Engineer: The target is a Tim44-like domain-containing protein from Bacteroidota, possibly just one domain of it, and the binder is an 83-residue minibinder.

Target: MKLSWNSLKISIAGARLSHLVQKDKIWDHGTMIEQVKTVFFKLKRAKNNGNIEELNKYLTASCYEKLKKEMDELTRKEKTWVIKNLLIREVAVIAVSEGKNHTRHSAHRPDCFTALIKTIGIEFIRDEHSAKELIDYADKVQNFSERWIFVREGEWWFLDEMK

Starting design: SEDYDNLSDEELDEALQELVDRLKDPSLTDEERDALILEFARKSPKFIKDFFADMGLEFNPDGDPENNEASREFIKAVKEALQ

Predicted structure:
């Protein structure tokens, strides 16, 4: 196993989760990972289909509005997402933050965590009216690494930011 | 002075591996291991501060490790990587 700064983040987050879950079940690592995977595939499917309305129940209001703005801009430019054969190679919690009224230094945030999501597959933007629709996409297979931030609203995790 | 803040992600990973290799010296005391780990953090102050900020932890390289959760978590994680 290769030692890396990401592996250290995973180790530190795991240690913090082992303490947090004893006080609040929302910090269940398995449930958090399954939520990340669920939202990931729903979001990618919605982007590929061009219809993100279902995402309201998985995203914070601010995240949803930002995504909607991006999708509206693509439509205006006559562009569309092509997302195919996207496979998750790794999903890991790399940061956790407990939200409290008392802040250590001014950071007032709800409970949140960051997931590292590594994938392989096809994900790019093309012109909607291109005659290249028949082109084989095999040469478009790439590896991707994304950081997604989830925040707590009530007893549920909602996607708030994608990096 | 030495400055790791200009290193690439790959170079930083290599530097971390070199630290771990140095820590395997059986002649080191636990106190000497902790000092080496914190010395590494001081060479990359911006990177380490940003590393912990996303986790909601404040890193203080000049503070007492007993009173600095980020320092304790960093030391613990590096030592677990020695296994």
């Amino acid at each position: 196993m290769k030692l890396s700064w990401n592996s250290l983040k995973i180790s530190i987050a795991g240690a913090r989760l082992s303490h947090l879950v004893q006080k609040d079940k929302i910090w269940d690592h398995g449930t958090m990972i399954e939520q990340v995977k669920t939202v990931f595939f729903k979001l990618k499917r919605a982007k590929n289909n061009g219809n993100i309305e279902e995402l309201n129940k998985y995203l914070t209001a601010s995240c949803y509005e930002k995504l909607k703005k991006e999708m509206d801009e693509l439509t205006r430019k006559e562009k569309t997402w092509v997302i195919k054969n996207l496979l998750i190679r790794e999903v890991a919690v790399i940061a956790v933050s407990e939200g409290k009224n008392h802040t250590r230094h001014s950071a007032h945030r709800p409970d949140c965590f960051t997931a590292l999501i590594k994938t392989i597959g096809i994900e790019f933007i093309r012109d909607e009216h291109s005659a290249k629709e028949l082109i084989d996409y095999a040469d478009k297979v790439q590896n991707f690494s994304e950081r997604w931030i989830f925040v707590r609203e009530g007893e549920w995790w909602f996607l708030d930011e994608m990096k | 002075s030495e400055d790791y803040d200009n290193l690439s992600d790959e170079e930083l990973d290599e530097a971390l591996q070199e630290l771990v290799d140095r820590l395997k010296d059986p002649s080191l005391t636990d106190e000497e291991r902790d000092a080496l780990i914190l010395e590494f953090a001081r060479k990359s102050p911006k990177f380490i501060k940003d590393f912990f900020a996303d986790m909601g932890l404040e890193f203080n390289p000049d503070g007492d490790p007993e009173n600095n959760e980020a320092s304790r978590e960093f030391i613990k994680a590096v030592k677990e990587a020695l296994q």

How does the binder sit?

Analyst: Binder helices 1, 3 and 4 gather around the target helix bearing W5, L8, K9, I12 and R16. Binder L16, F47, I48, F51 and F74 help surround target W5, whose backbone forms a hydrogen bond with binder D13. Binder F51, F52, M55 and A77 cover target I12, while binder D54 and E69 form salt bridges with target R147 and R16, respectively. These structures and all changes in binding are predictions, not measurements.

Engineer: What does F to D at binder position 51 do?

Analyst: Predicted affinity decreases. The helix 3 phenylalanine lies against target W5, K9 and I12. The mutant cannot be placed reliably, so lost nonpolar cover is only a possible cause. The starting design stays.

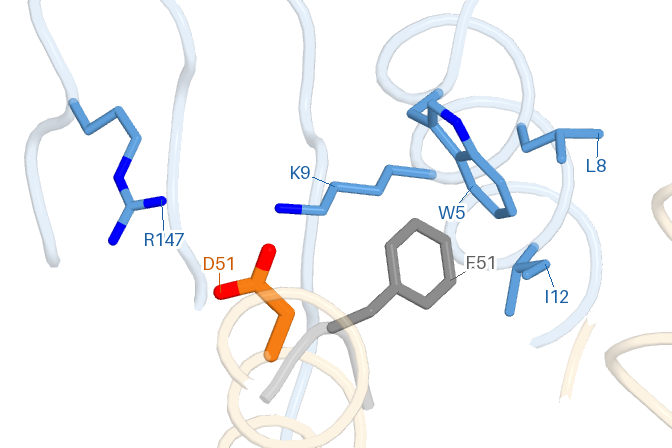
F to D at binder position 51, overlaid on the earlier pose, with the old side chain gray, the new one orange and target W5, K9 and I12 blue. These views use one predicted model apiece and draw its polar contacts as dashes; only those that persist from model to model count as bonds in the text.

Engineer: And L to D at position 57, with E to W at position 73?

Analyst: That mutant is predicted to bind worse and is set aside. Binder L57, in a loop, rests on target R16, while E73 in helix 4 only grazes target I12. No dependable arrangement emerges for the mutant, and neither replacement can be singled out.

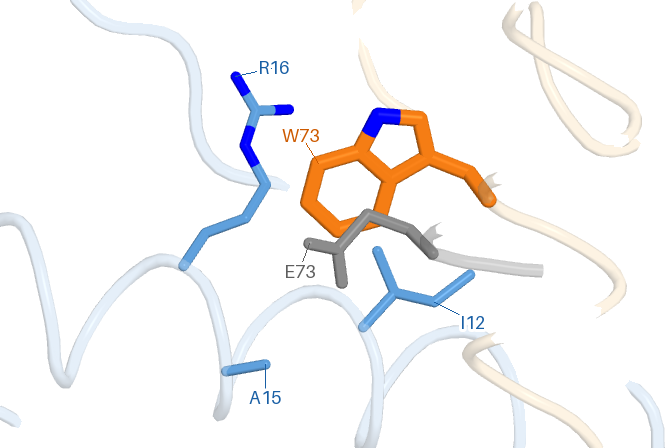
E to W at binder position 73, with target I12, A15 and R16.

Engineer: What about E to M at position 73 alone?

Analyst: It is superior by the score and becomes the best design so far. Where glutamate hardly reached target I12, methionine lies against target R16. Its flexible, nonpolar side chain plausibly suits arginine's hydrocarbon stem. Among other shifts, binder M55 gains target V96 and binder F74 gains target L8.

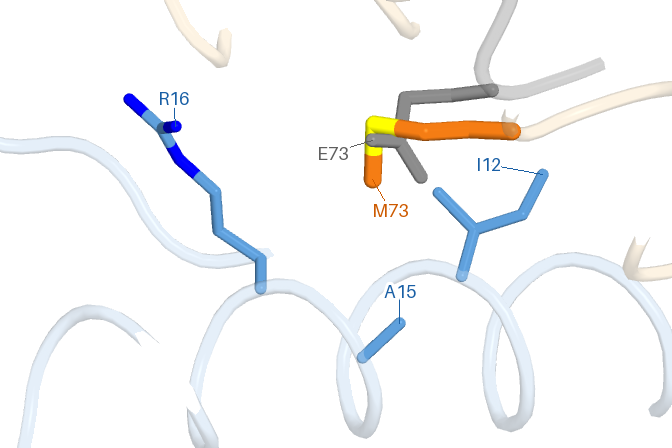
E to M at binder position 73, with target I12, A15 and R16.

Engineer: With M73 kept, how do L to F at position 16 and F to V at position 74 fare?

Analyst: Predicted affinity decreases sharply, so both are dropped. Binder L16 in helix 1 meets target L3, S4 and W5, and F74 in helix 4 meets target L8. Enlarging one and shrinking the other may spoil the fit, though the mutant's placement is uncertain.

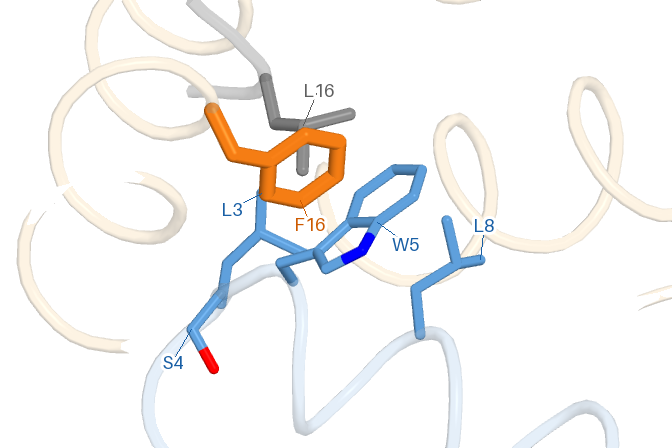
L to F at binder position 16, with target L3, S4, W5 and L8.

Engineer: What of D to L at position 13 and F to I at position 74?

Analyst: The pair is predicted to destabilize the complex greatly and is not kept. Binder D13 in helix 1 touches target S4 and hydrogen-bonds to the target W5 backbone, which a leucine side chain cannot do. Isoleucine also removes the ring beside target L8. Either loss could matter, but there is no trustworthy structure to consult.

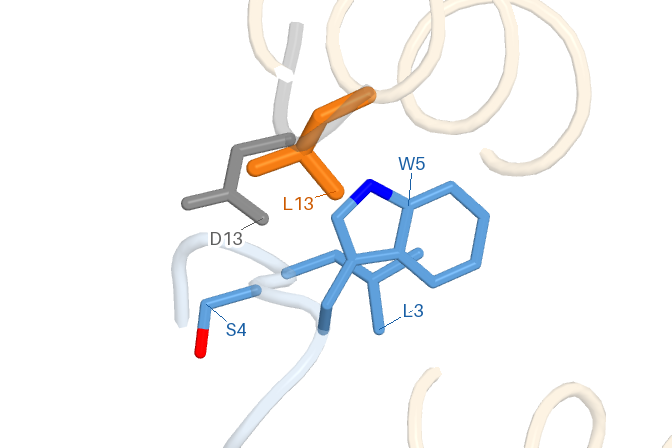
D to L at binder position 13, with target L3, S4 and W5.

Engineer: And F to Q at position 47 with I to K at position 48?

Analyst: This mutant is far inferior by the score and is discarded. In binder helix 3, F47 leans on target W5 and I48 just brushes it. Polar side chains may disturb the tryptophan's surroundings or the binder's own core, though the prediction settles on no clear arrangement.

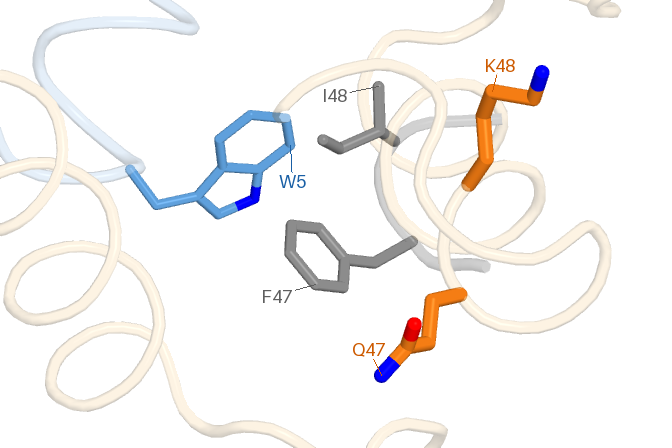
F to Q at binder position 47 and I to K at position 48, overlaid on the earlier pose, with target W5.

Engineer: What happens with A to K at position 77?

Analyst: It is predicted to bind worse, so alanine stays. That small helix 4 residue sits against target I12. Lysine keeps the contact and adds a hydrogen bond to target S11, so the contacts do not explain the result. Partly burying a charge might cost more than the bond returns.

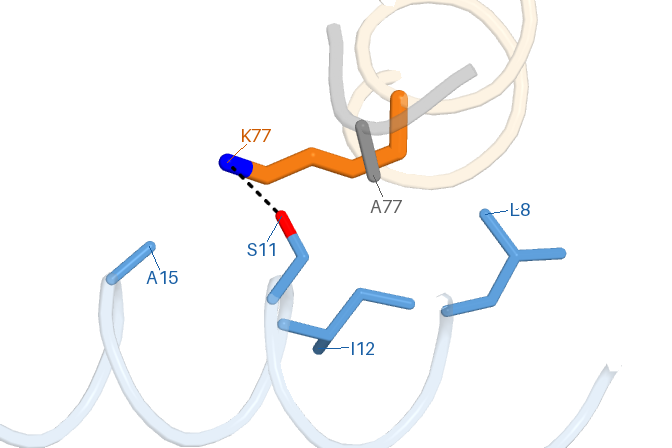
A to K at binder position 77, with target L8, S11, I12 and A15.

Engineer: How about D to N at position 13 and A to V at position 77?

Analyst: Predicted affinity decreases steeply, and neither is retained. Asparagine removes the charge by the target W5 backbone, and valine adds branched bulk by target I12. Both sites may be exacting, but the mutant's binding mode is unresolved.

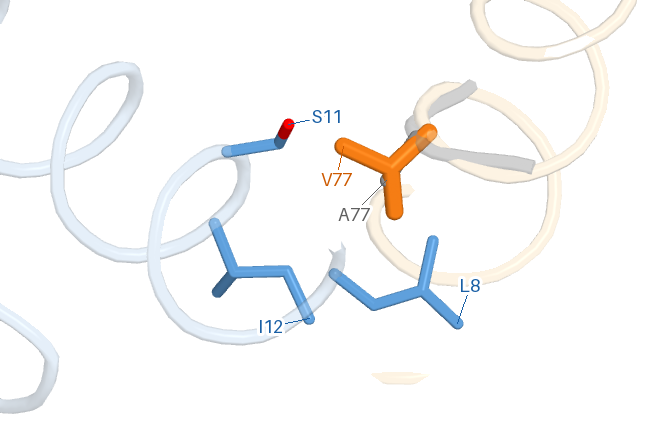
A to V at binder position 77, with target L8, S11 and I12.

Engineer: And F to W at position 74 with L to A at position 82?

Analyst: Together they are predicted to stabilize the complex, making this the best design so far. Binder F74 touched target L8, whereas the larger tryptophan spans target W5 and L8. Binder E69 regains its salt bridge to target R16, though binder L16 and A81 lose target L3. Position 82, also in helix 4, has no lasting target contact either way, so tryptophan is the likelier contributor, although it is not isolated.

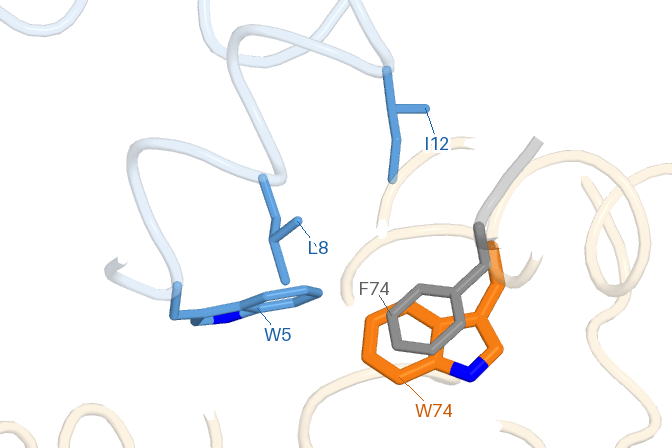
F to W at binder position 74, with target W5, L8 and I12.

Engineer: From there, what about F to D at position 51 and W to F at position 74?

Analyst: The mutant is inferior by the score and is left behind. Binder D51 hydrogen-bonds to target W5 and forms a salt bridge with target K9, but gives up phenylalanine's contact with target I12. Binder F74 keeps target W5 without L8, and the binder E69 salt bridge disappears. The losses may outweigh the new polar contacts.

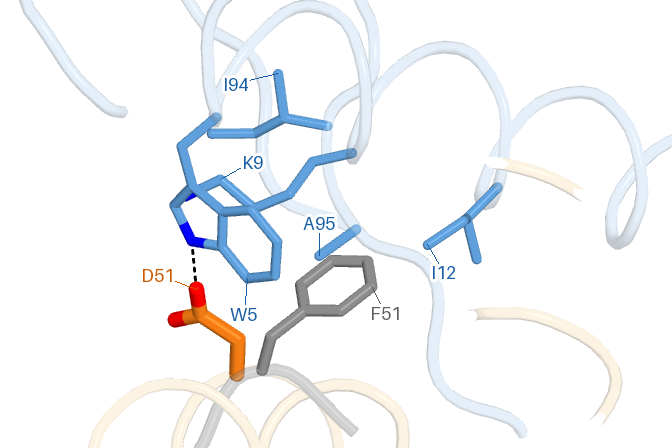
F to D at binder position 51, with target W5, K9 and I12.

Engineer: What do F to Q at position 47 and F to V at position 51 give?

Analyst: A large decrease in predicted affinity, so both phenylalanines stay. Position 47 only skims target W5 before and after. Valine keeps target W5 and I12 but misses K9, while binder M55 loses target A95 and binder L57 loses target R16. This suggests looser seating around helix 3.

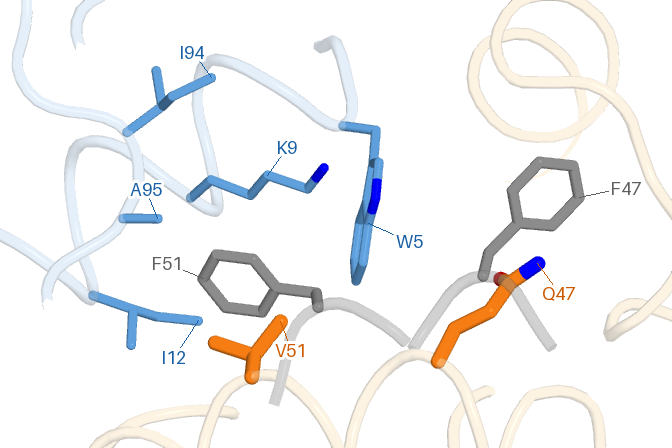
F to V at binder position 51 and F to Q at position 47, with target W5, K9 and I12.

Engineer: And L to Y at position 16 with F to L at position 47?

Analyst: That mutant is predicted to bind much worse and is not carried forward. Position 16 keeps target L8 but trades W5 for L3 and S4. Binder L47 meets target W5 more fully, yet binder F51 loses it. The bulky tyrosine may disturb the fit around that tryptophan, although the two effects cannot be separated.

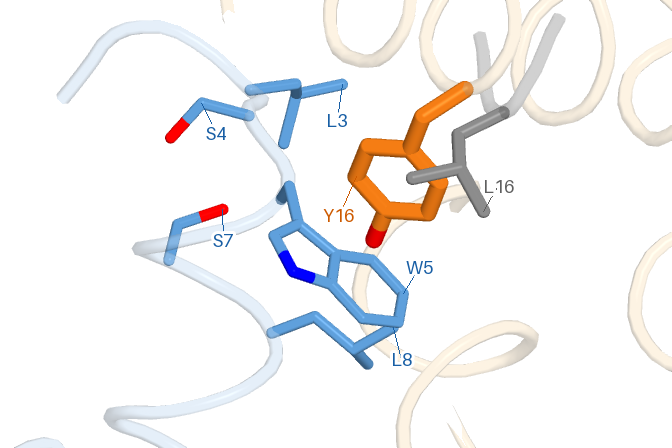
L to Y at binder position 16, with target L3, S4, W5 and L8.

Engineer: How do L to Y at position 12 and F to D at position 51 fare?

Analyst: Predicted affinity increases greatly, and this becomes the best design so far. Tyrosine in helix 1 rests on target W5, as leucine did. Binder D51 gives up target I12 but hydrogen-bonds to target W5 and forms salt bridges with both target K9 and R147. Binder F52 also reaches target W5. An acid suits that basic patch, yet the earlier D51 mutants were inferior, so any benefit seems to depend on its setting, perhaps Y12 and W74.

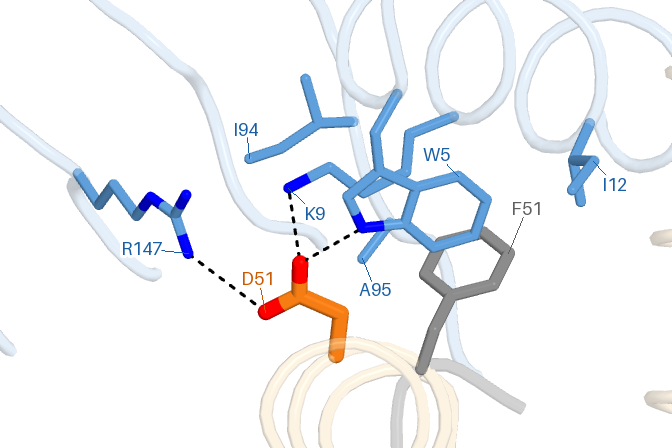
F to D at binder position 51, with target W5, K9, I12 and R147.

Engineer: What about D to A at position 51 and W to F at position 74?

Analyst: They are predicted to destabilize the complex severely, so D51 and W74 remain. Alanine cannot make aspartate's polar bonds to target W5, K9 and R147, and phenylalanine offers target W5 a smaller ring. Without a reliable placement, these are only plausible causes.

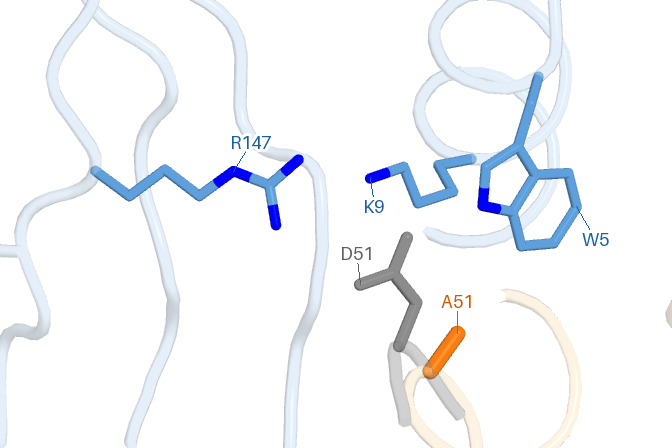
D to A at binder position 51, overlaid on the earlier pose, with target W5, K9 and R147.

Engineer: And D to E at position 5 with M to G at position 55?

Analyst: The mutant is far inferior by the score and is dropped. Binder D5, in a loop, has no persistent target contact. M55 in helix 3 lies against target K9 and A95, with a backbone hydrogen bond to target R16. Glycine removes the side chain and may loosen the helix, making it the likelier cause, though the mutant's geometry is uncertain.

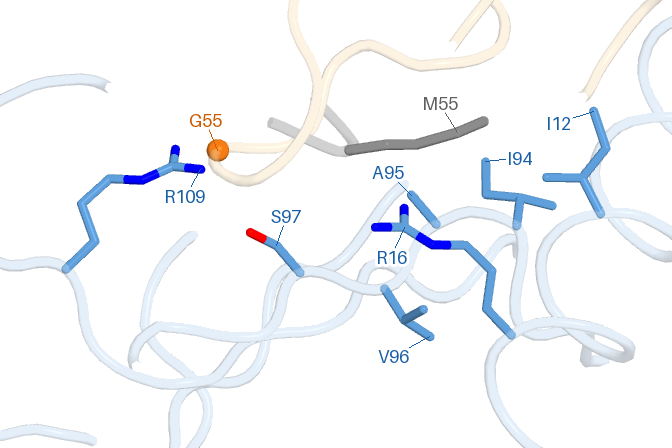
M to G at binder position 55, overlaid on the earlier pose, with target I12, R16, A95 and V96.

Engineer: Which design ranks highest overall?

Analyst: The one with L to Y at position 12, F to D at 51, E to M at 73, F to W at 74 and L to A at 82. It is predicted to bind far better than the start, with a confidently modelled interface.

Its sequence: SEDYDNLSDEEYDEALQELVDRLKDPSLTDEERDALILEFARKSPKFIKDDFADMGLEFNPDGDPENNEASRMWIKAVKEAAQ

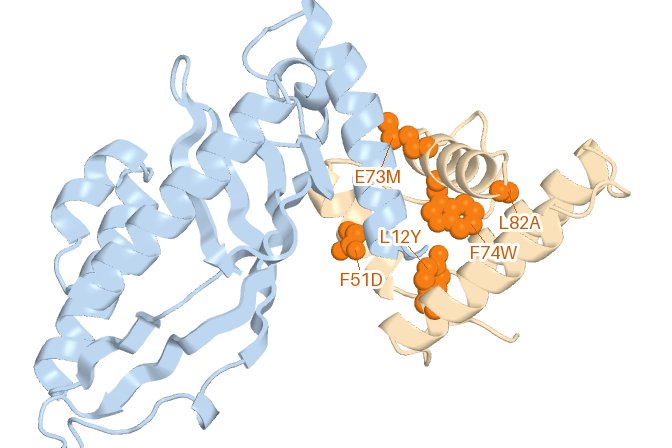
The whole final complex, with the target pale blue, the binder pale orange and side chains that differ from the start as orange spheres.

Engineer: What does this target want from a binder?

Analyst: The predictions favor aromatic and nonpolar cover for target W5, supplied by binder Y12, F47, I48, F52 and W74, with leucine at 16 against target L3 and L8. They favor methionine at 55 by target K9 and A95, methionine at 73 by target I12 and R16, and a small alanine at 77. Acids fit where they have specific partners: binder D13 at the target W5 backbone, and binder D51 between target K9 and R147, the latter favored only alongside Y12 and W74.

They disfavor lysine at 77, and mutants with aromatics at 16, aliphatic residues at 74, glycine at 55, or replacements of D13 or F47. Apart from the lysine, those warnings come from paired replacements, so they apply most firmly to the pairs.